# Substitutions in a minibinder against SixA

A histidine on a loop marks one edge of this site on the phosphohistidine phosphatase SixA from Oceanospirillales. Facing it is a helical minibinder of 93 residues.

Target sequence: MKLFVMRHGQAEAYAASDEQRVLTEEGREEVARVAQSLIGVKLDGILCSPYQRARETAAIVAGVHGGGLTPKVVDGFTPDSAPREAVGQLPEEGVWLLVSHMPLVSRLTGLLVDSHEHAGPGFNTGMITELDMDYPAAGMAWLKKTFRP

Starting binder: SLSEEDLTPEGKEIAKITMEYILAVIAFLDKLVQMFDKGEIDKELAKEVIKILKKLYEEVKKLYKKATYDKLRRMFKKLLKDIEKLIKEIENS

A model of the two together, with the target as the first chain:
């Protein structure tokens, strides 16, 4: 199993609610740039949080990638989701992109790679980590590469 | 070494049982890491946990040497590294 863990693009500071905050124009541009790095990767699917900025990010990546993928919204990938519960929602096989938020993207990376949820790297907006693992579980992954806008 | 496509029906059944064992070891190690991070492993308990982990390391190593399915071999190799790392973390605390 291969997992690309992505933080959403730069988002507007204000909205009717946090969940409704949309990407800035700069955020859409940075997401489109980093999504170029996924062209030629055979993605089996895209998972994203229900928050508008993650859904917009996932949609831009799907469009740039050109593989005909429709992102799937999953409730378990919000900013404050428990990383051990988020691991349990990952596909067990295939090549997947997950679009989510700080702190979860960092905690999930740290848990999968090092067994320690607080050992994960910081994520700037639009940043992607590429993880290889034979099974999605604590300590089972290797960090292959990092992509930035 | 063998891919999943190369397994007989009997080999697939053994691989399933072996995977269940690997996942149980992972869950056990994860519980120990959580206890360690919370400061719940004192010096006396640390001695016993290290003994258990060293014994577990030798058991996993025996299974690793017998495994022919590539996926399980890689997972066993990762487990051996994770067990060693945890032993060192507890010893150095």
């Amino acid at each position: 199993m291969k997992l690309f863990v992505m933080r959403h693009g730069q988002a507007e500071a204000y909205a009717a609610s946090d969940e409704q905050r949309v990407l800035t124009e700069e955020g859409r541009e940075e997401v489109a740039r980093v999504a170029q790095s996924l062209i030629g990767v055979k993605l089996d699917g895209i998972l994203c949080s229900p928050y508008q900025r993650a859904r917009e990010t996932a949609a831009i990546v799907a469009g740039v990638h050109g593989g005909g993928l429709t992102p799937k919204v999953v409730d378990g990938f919000t900013p404050d989701s428990a990383p051990r519960e988020a691991v349990g929602q990952l596909p067990e096989e295939g090549v997947w992109l997950l679009v989510s938020h700080m702190p979860l993207v960092s905690r999930l990376t740290g848990l999968l790679v090092d067994s320690h949820e607080h050992a994960g790297p910081g994520f700037n907006t639009g940043m992607i980590t590429e993880l290889d693992m034979d099974y999605p579980a604590a300590g089972m992954a290797w960090l292959k590469k990092t992509f930035r806008p | 070494s063998l891919s999943e496509e190369d397994l007989t029906p009997e080999g697939k059944e053994i691989a399933k049982i072996t995977m269940e064992y690997i996942l149980a070891v992972i869950a056990f190690l994860d519980k120990l890491v959580q206890m360690f991070d919370k400061g719940e492993i004192d010096k006396e308990l640390a001695k016993e946990v290290i003994k258990i982990l060293k014994k577990l390391y030798e058991e996993v190593k025996k299974l690793y040497k017998k495994a022919t399915y590539d996926k399980l071999r890689r997972m066993f190799k990762k487990l051996l590294k994770d067990i060693e790392k945890l032993i060192k973390e507890i010893e150095n605390s």

Every structure and effect described here comes from computer prediction, not measurement. Each trial alters the parent sequence, meaning the best binder so far, and is compared with it.

## Trial 1: D37Y

Q: Binder D37, in helix 1, hydrogen-bonds to target H116. Could D37Y weaken the interaction?

A: Yes, it is predicted to weaken it greatly. No reliable complex emerges, perhaps because the bulky ring cannot reproduce the short carboxylate's bond.

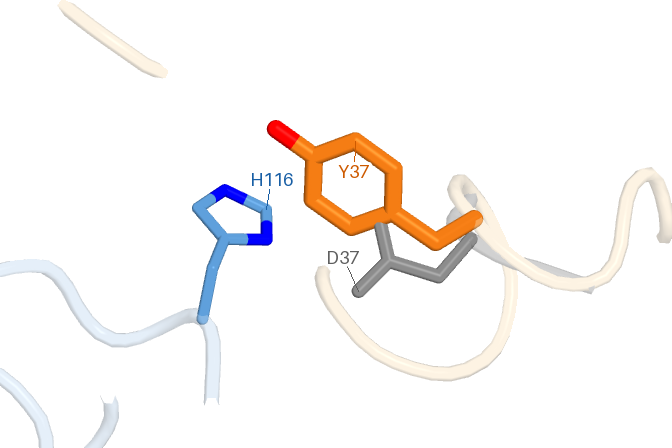
D37Y is overlaid on the parent's pose near target H116, with the old side chain gray, the new one orange and target residues blue. In every panel, a dashed line is a polar contact in that particular model; only those that persist from model to model count as bonds in the text.

## Trial 2: K31M

Q: Binder K31, in helix 1, makes no lasting target contact. How does K31M affect complex formation?

A: It is predicted to leave it essentially unaffected. Methionine also stays clear of the target, and the parent sequence stands.

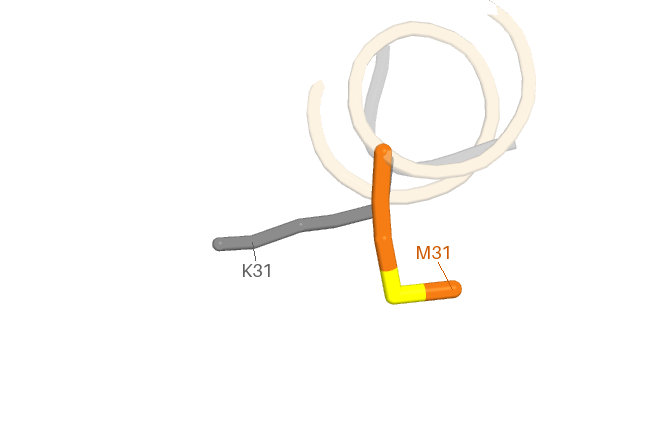
K31M is shown with no target residue close enough to draw.

## Trial 3: D37A

Q: Consider D37A, at the binder's hydrogen bond to target H116. Does it raise, lower or preserve binding?

A: It lowers predicted binding sharply. Alanine makes no stable contact. Since a small residue also fares poorly, the missing bond is a likelier cause than crowding alone.

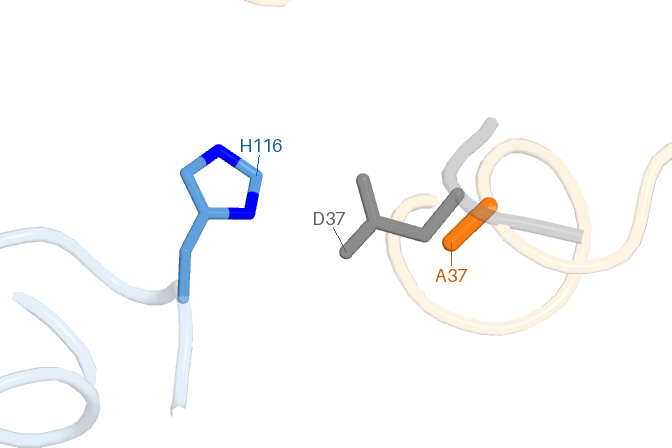
D37A is shown beside target H116.

## Trial 4: M75Y

Q: Binder M75, in helix 3, rests against target D134 and Y135. Could M75Y weaken the interaction?

A: Yes, a large weakening is predicted, with no dependable pose. A rigid ring may not fit where flexible methionine follows the target's loop.

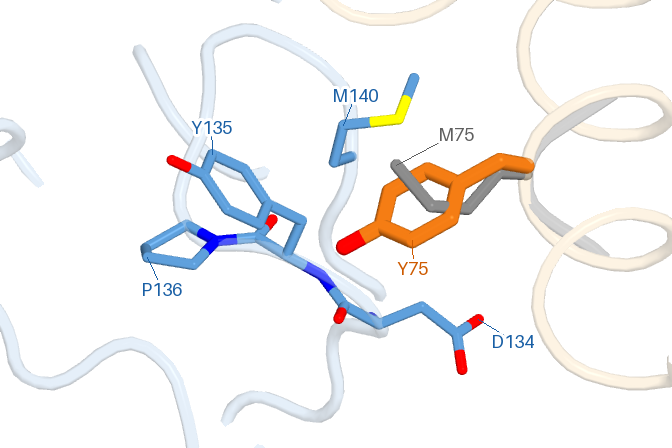
M75Y is overlaid on the parent's pose near target D134, Y135, P136 and M140.

## Trial 5: R74E

Q: Binder R74, in helix 3, lies against target D134 and forms a salt bridge with it. What does R74E do to complex formation?

A: Complex formation is predicted to be strongly disfavored, and the binder cannot be placed confidently. Reversing the charge presumably trades attraction for repulsion.

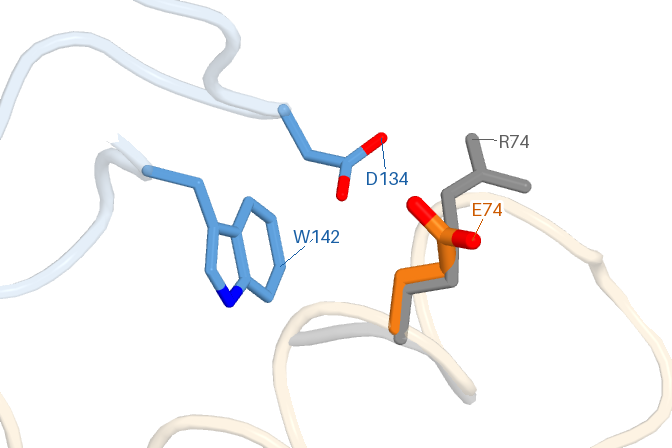
R74E is overlaid on the parent's pose near target D134 and W142.

## Trial 6: D37H

Q: Consider D37H, which gives target H116 a histidine in place of its hydrogen-bonding aspartate. Does binding rise, fall or hold?

A: Predicted binding falls steeply. H37 touches H116 without the hydrogen bond, and binder E89 loses its own bond to H116. Mere contact seems a poor replacement for these polar links.

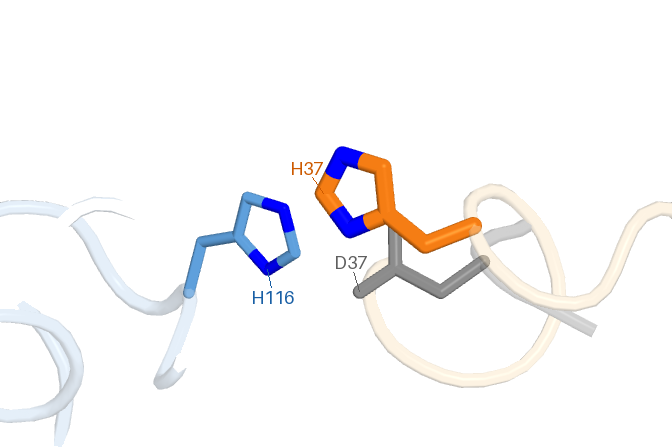
D37H is shown beside target H116.

## Trial 7: L23Y, D30E and D37L

Q: In binder helix 1, L23 touches target Y135, D30 salt-bridges to R84 and touches A138, and D37 bonds to H116. Could L23Y, D30E and D37L together weaken the interaction?

A: Yes, severely, by prediction, and no credible pose remains. Losing D37 could suffice, given the earlier trials, but the effects cannot be separated here.

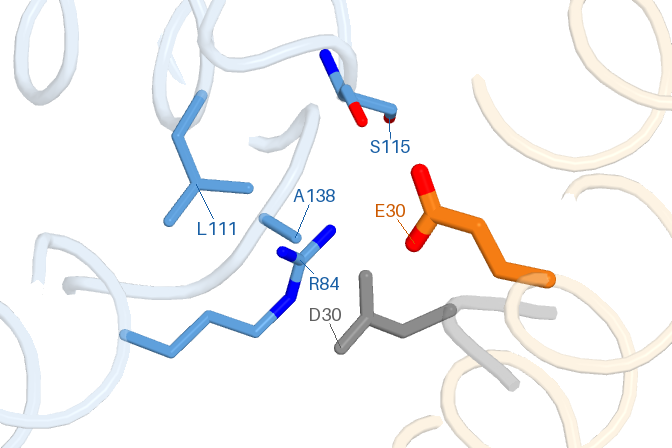
D30E is overlaid on the parent's pose near target R84, L111, S115 and A138.

## Trial 8: A67V

Q: Binder A67 sits in a loop without steady target contact. What is the effect of A67V on complex formation?

A: Complex formation is predicted to be disfavored. Valine makes no steady contact either, so the contacts do not explain the decline.

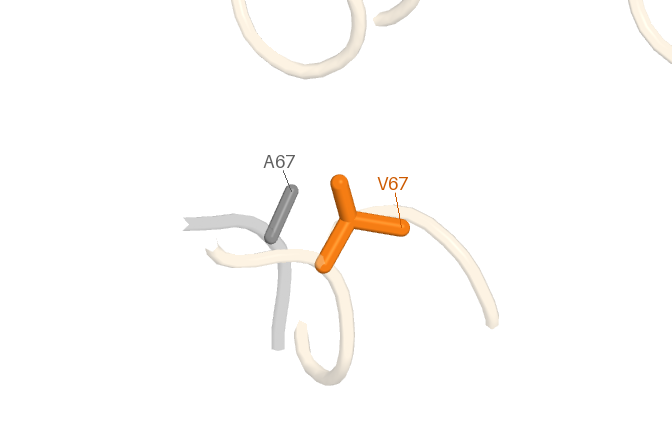
A67V is shown with no target residue within drawing range.

## Trial 9: L23Y

Q: Consider L23Y alone, where binder leucine meets target Y135. Does it raise, lower or preserve binding?

A: It lowers predicted binding markedly, leaving no trustworthy pose. The space beside Y135 may not suit a broad ring. This substitution could therefore also account for trial 7.

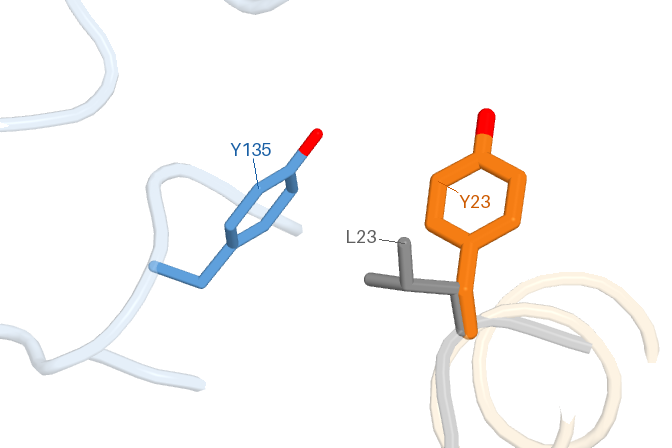
L23Y is overlaid on the parent's pose beside target Y135.

## Trial 10: R74M

Q: Binder R74 both touches and salt-bridges target D134. Could R74M weaken the interaction?

A: Yes, it likely weakens it greatly, and no reliable complex is modelled. Methionine is long but neutral, which suggests that the positive charge itself matters, beyond avoiding repulsion.

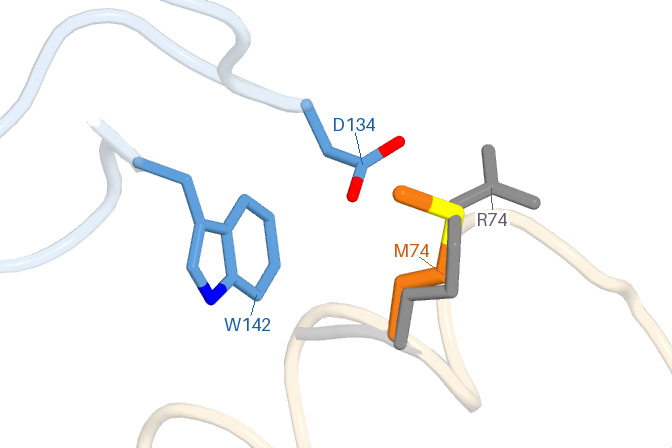
R74M is overlaid on the parent's pose near target D134 and W142.

## Trial 11: L23K, K31M and R73D

Q: Binder L23 touches target Y135, while K31 and helix 3's R73 have no lasting target contacts. How do L23K, K31M and R73D together affect complex formation?

A: Complex formation is predicted to be favored, and this becomes the parent sequence. K23 still lies against Y135, plausibly using its slender, flexible hydrocarbon stem. M31 and D73 stay off the target, while binder D82 now touches G139 and E89 settles against H116. K31M alone made little difference, but no single substitution can be credited.

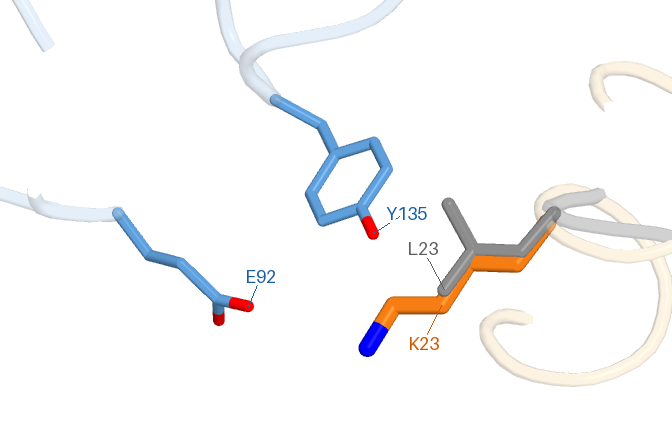
L23K is shown near target E92 and Y135.

## Trial 12: D82N

Q: Binder D82, in helix 3, touches target G139. Does D82N raise, lower or preserve binding?

A: It raises predicted binding and is carried forward. N82 hydrogen-bonds to the G139 backbone, while binder K78 shifts its backbone bond from G139 to A141. Unlike aspartate, asparagine can donate a hydrogen bond, which probably suits an exposed loop carbonyl.

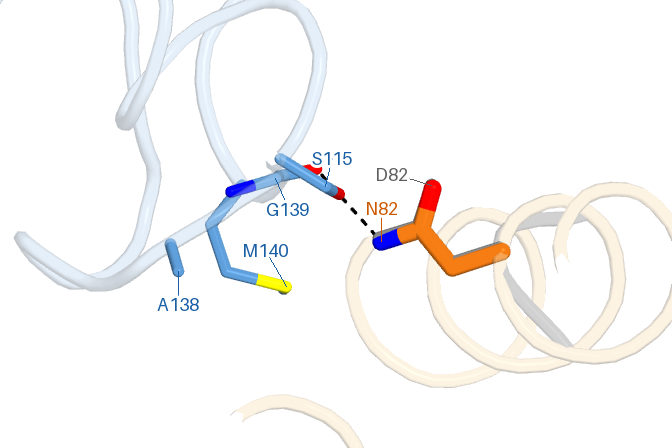
D82N is shown near target S115, A138, G139 and M140.

## Trial 13: F76L

Q: Binder F76, in helix 3, has no steady target contact. Could F76L weaken the interaction?

A: Unlikely; it is predicted to stay similar. L76 also stays off the target, although binder K78 loses its bond to A141. The substitution is not kept.

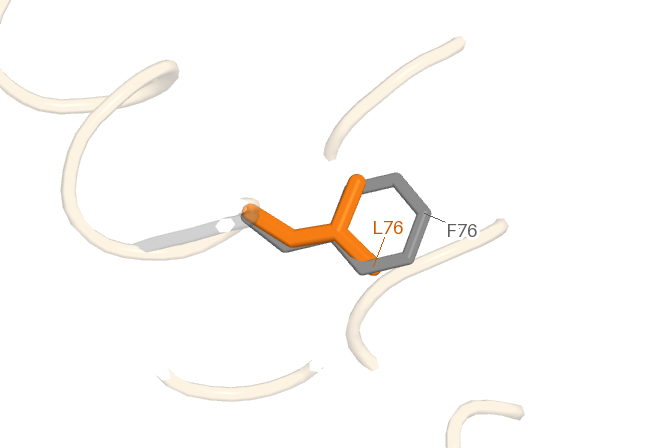
F76L is shown with no target residue close enough to draw.

## Trial 14: T68V

Q: Binder T68 is a loop residue with no lasting target contact. What does T68V do to complex formation?

A: Little change is predicted, so the parent sequence stays. The similarly sized valine gains no contact, and binder I26 loses touch with target A137 at no evident cost.

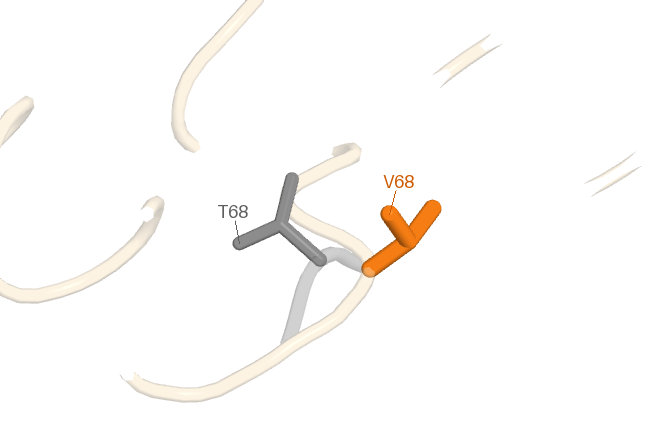
T68V is shown with no target residue within drawing range.

## Trial 15: I52E

Q: Binder I52, in helix 2, makes no steady target contact. Does I52E raise, lower or preserve binding?

A: It roughly preserves predicted binding and is not adopted. The new charge is probably too far from the target to matter.

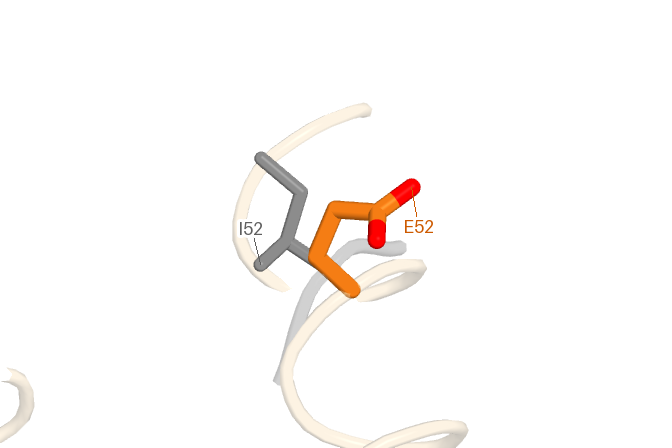
I52E is shown with no target residue near enough to draw.

## Trial 16: D30W

Q: Binder D30 touches target R84 and A138, with a salt bridge to R84. Could D30W weaken the interaction?

A: Yes, it is predicted to weaken it. W30 keeps both neighbors and reaches L111, but the salt bridge is gone. Binder Q34 also leaves R84, and E89 no longer presses against H116. The extra hydrophobic contact apparently cannot repay these losses.

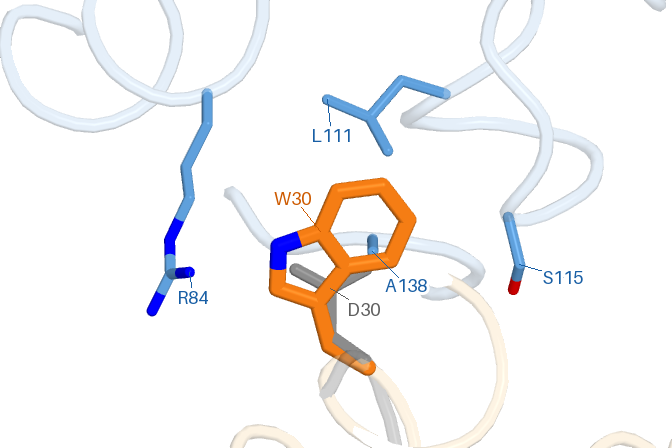
D30W is shown among target R84, L111, S115 and A138.

## Trial 17: K71I, N82R and E89Y

Q: In binder helix 3, K71 salt-bridges to target E93 and touches D134, N82 bonds to G139, and E89 bonds to H116. How do K71I, N82R and E89Y together affect complex formation?

A: It is predicted to be strongly disfavored. I71 and Y89 still touch D134 and H116 but lose their polar links. R82 touches G139 and bonds instead to S115 and the A138 backbone. Elsewhere, the D37 bond to H116 disappears, as do the contacts of I26 with A137 and M75 with M140. Lost bonds to H116 may contribute, though no substitution is isolated.

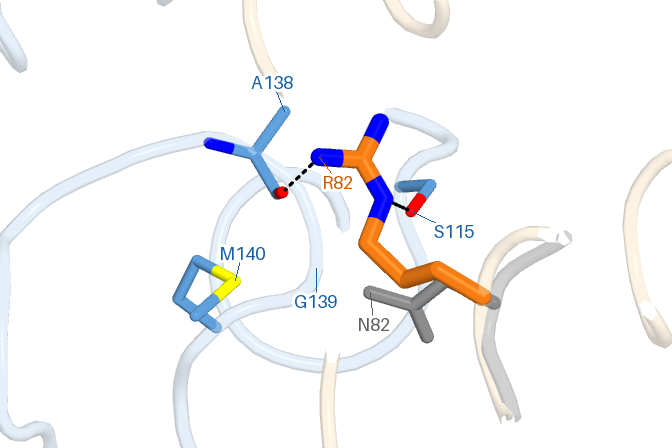
N82R is shown near target S115, A138, G139 and M140.

## Trial 18: K23A, Q34A and L79Q

Q: In binder helix 1, K23 touches target Y135 and Q34 touches R84, while helix 3's L79 only grazes M140. Do K23A, Q34A and L79Q together raise, lower or preserve binding?

A: They lower predicted binding drastically, and no convincing pose is found. The alanines may leave gaps and glutamine may disturb a nonpolar patch, but their shares are unknown.

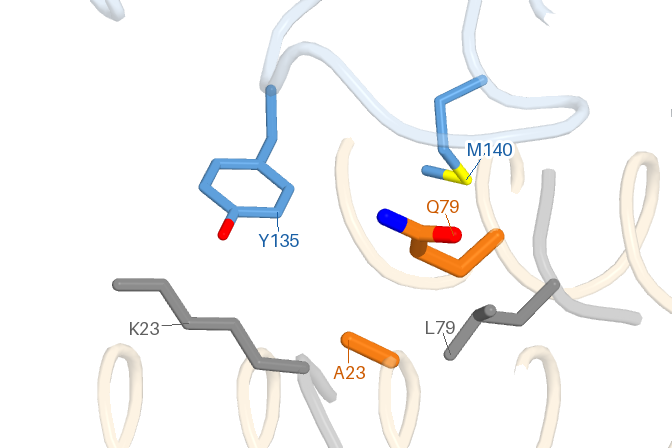
K23A and L79Q are overlaid on the parent's pose near target Y135 and M140.

## What this target wants from a binder

The best design comes from trial 12 and carries L23K, K31M, R73D and D82N. It is predicted to bind far better than the starting binder, with a confidently modelled interface.

Final binder: SLSEEDLTPEGKEIAKITMEYIKAVIAFLDMLVQMFDKGEIDKELAKEVIKILKKLYEEVKKLYKKATYDKLDRMFKKLLKNIEKLIKEIENS

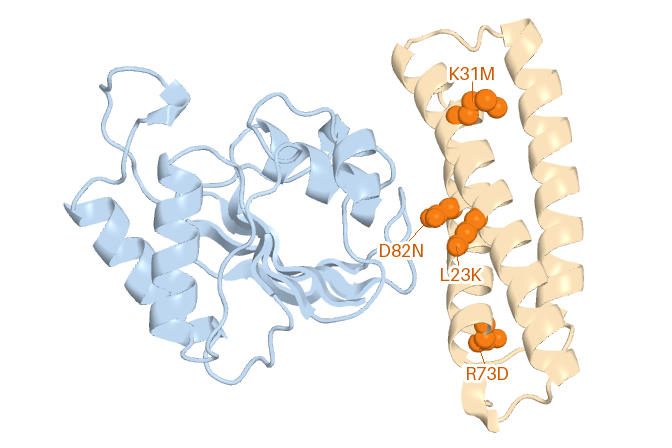
The final complex shows the target in pale blue, the binder in pale orange and side chains that differ from the start as orange spheres.

The predictions favor matched polar partners on binder helices 1 and 3. The clearest cases are aspartate at 37 for target H116, arginine at 74 for D134, aspartate at 30 for R84, and asparagine at 82 for the G139 backbone. Binder K71, K85 and E89 pair with E93, D114 and H116, although none is tested alone.

Along the target loop from Y135 to M140, the predictions favor flexible, nonaromatic side chains: methionine at binder position 75 and lysine or leucine at 23, with the untested I26 and K78 covering M140. They argue against tyrosine at 23 or 75, and against trading a salt bridge or hydrogen bond for bulk. Positions 31, 52, 68 and 76 tolerate the substitutions tried, but A67V suggests that even a residue off the interface can matter.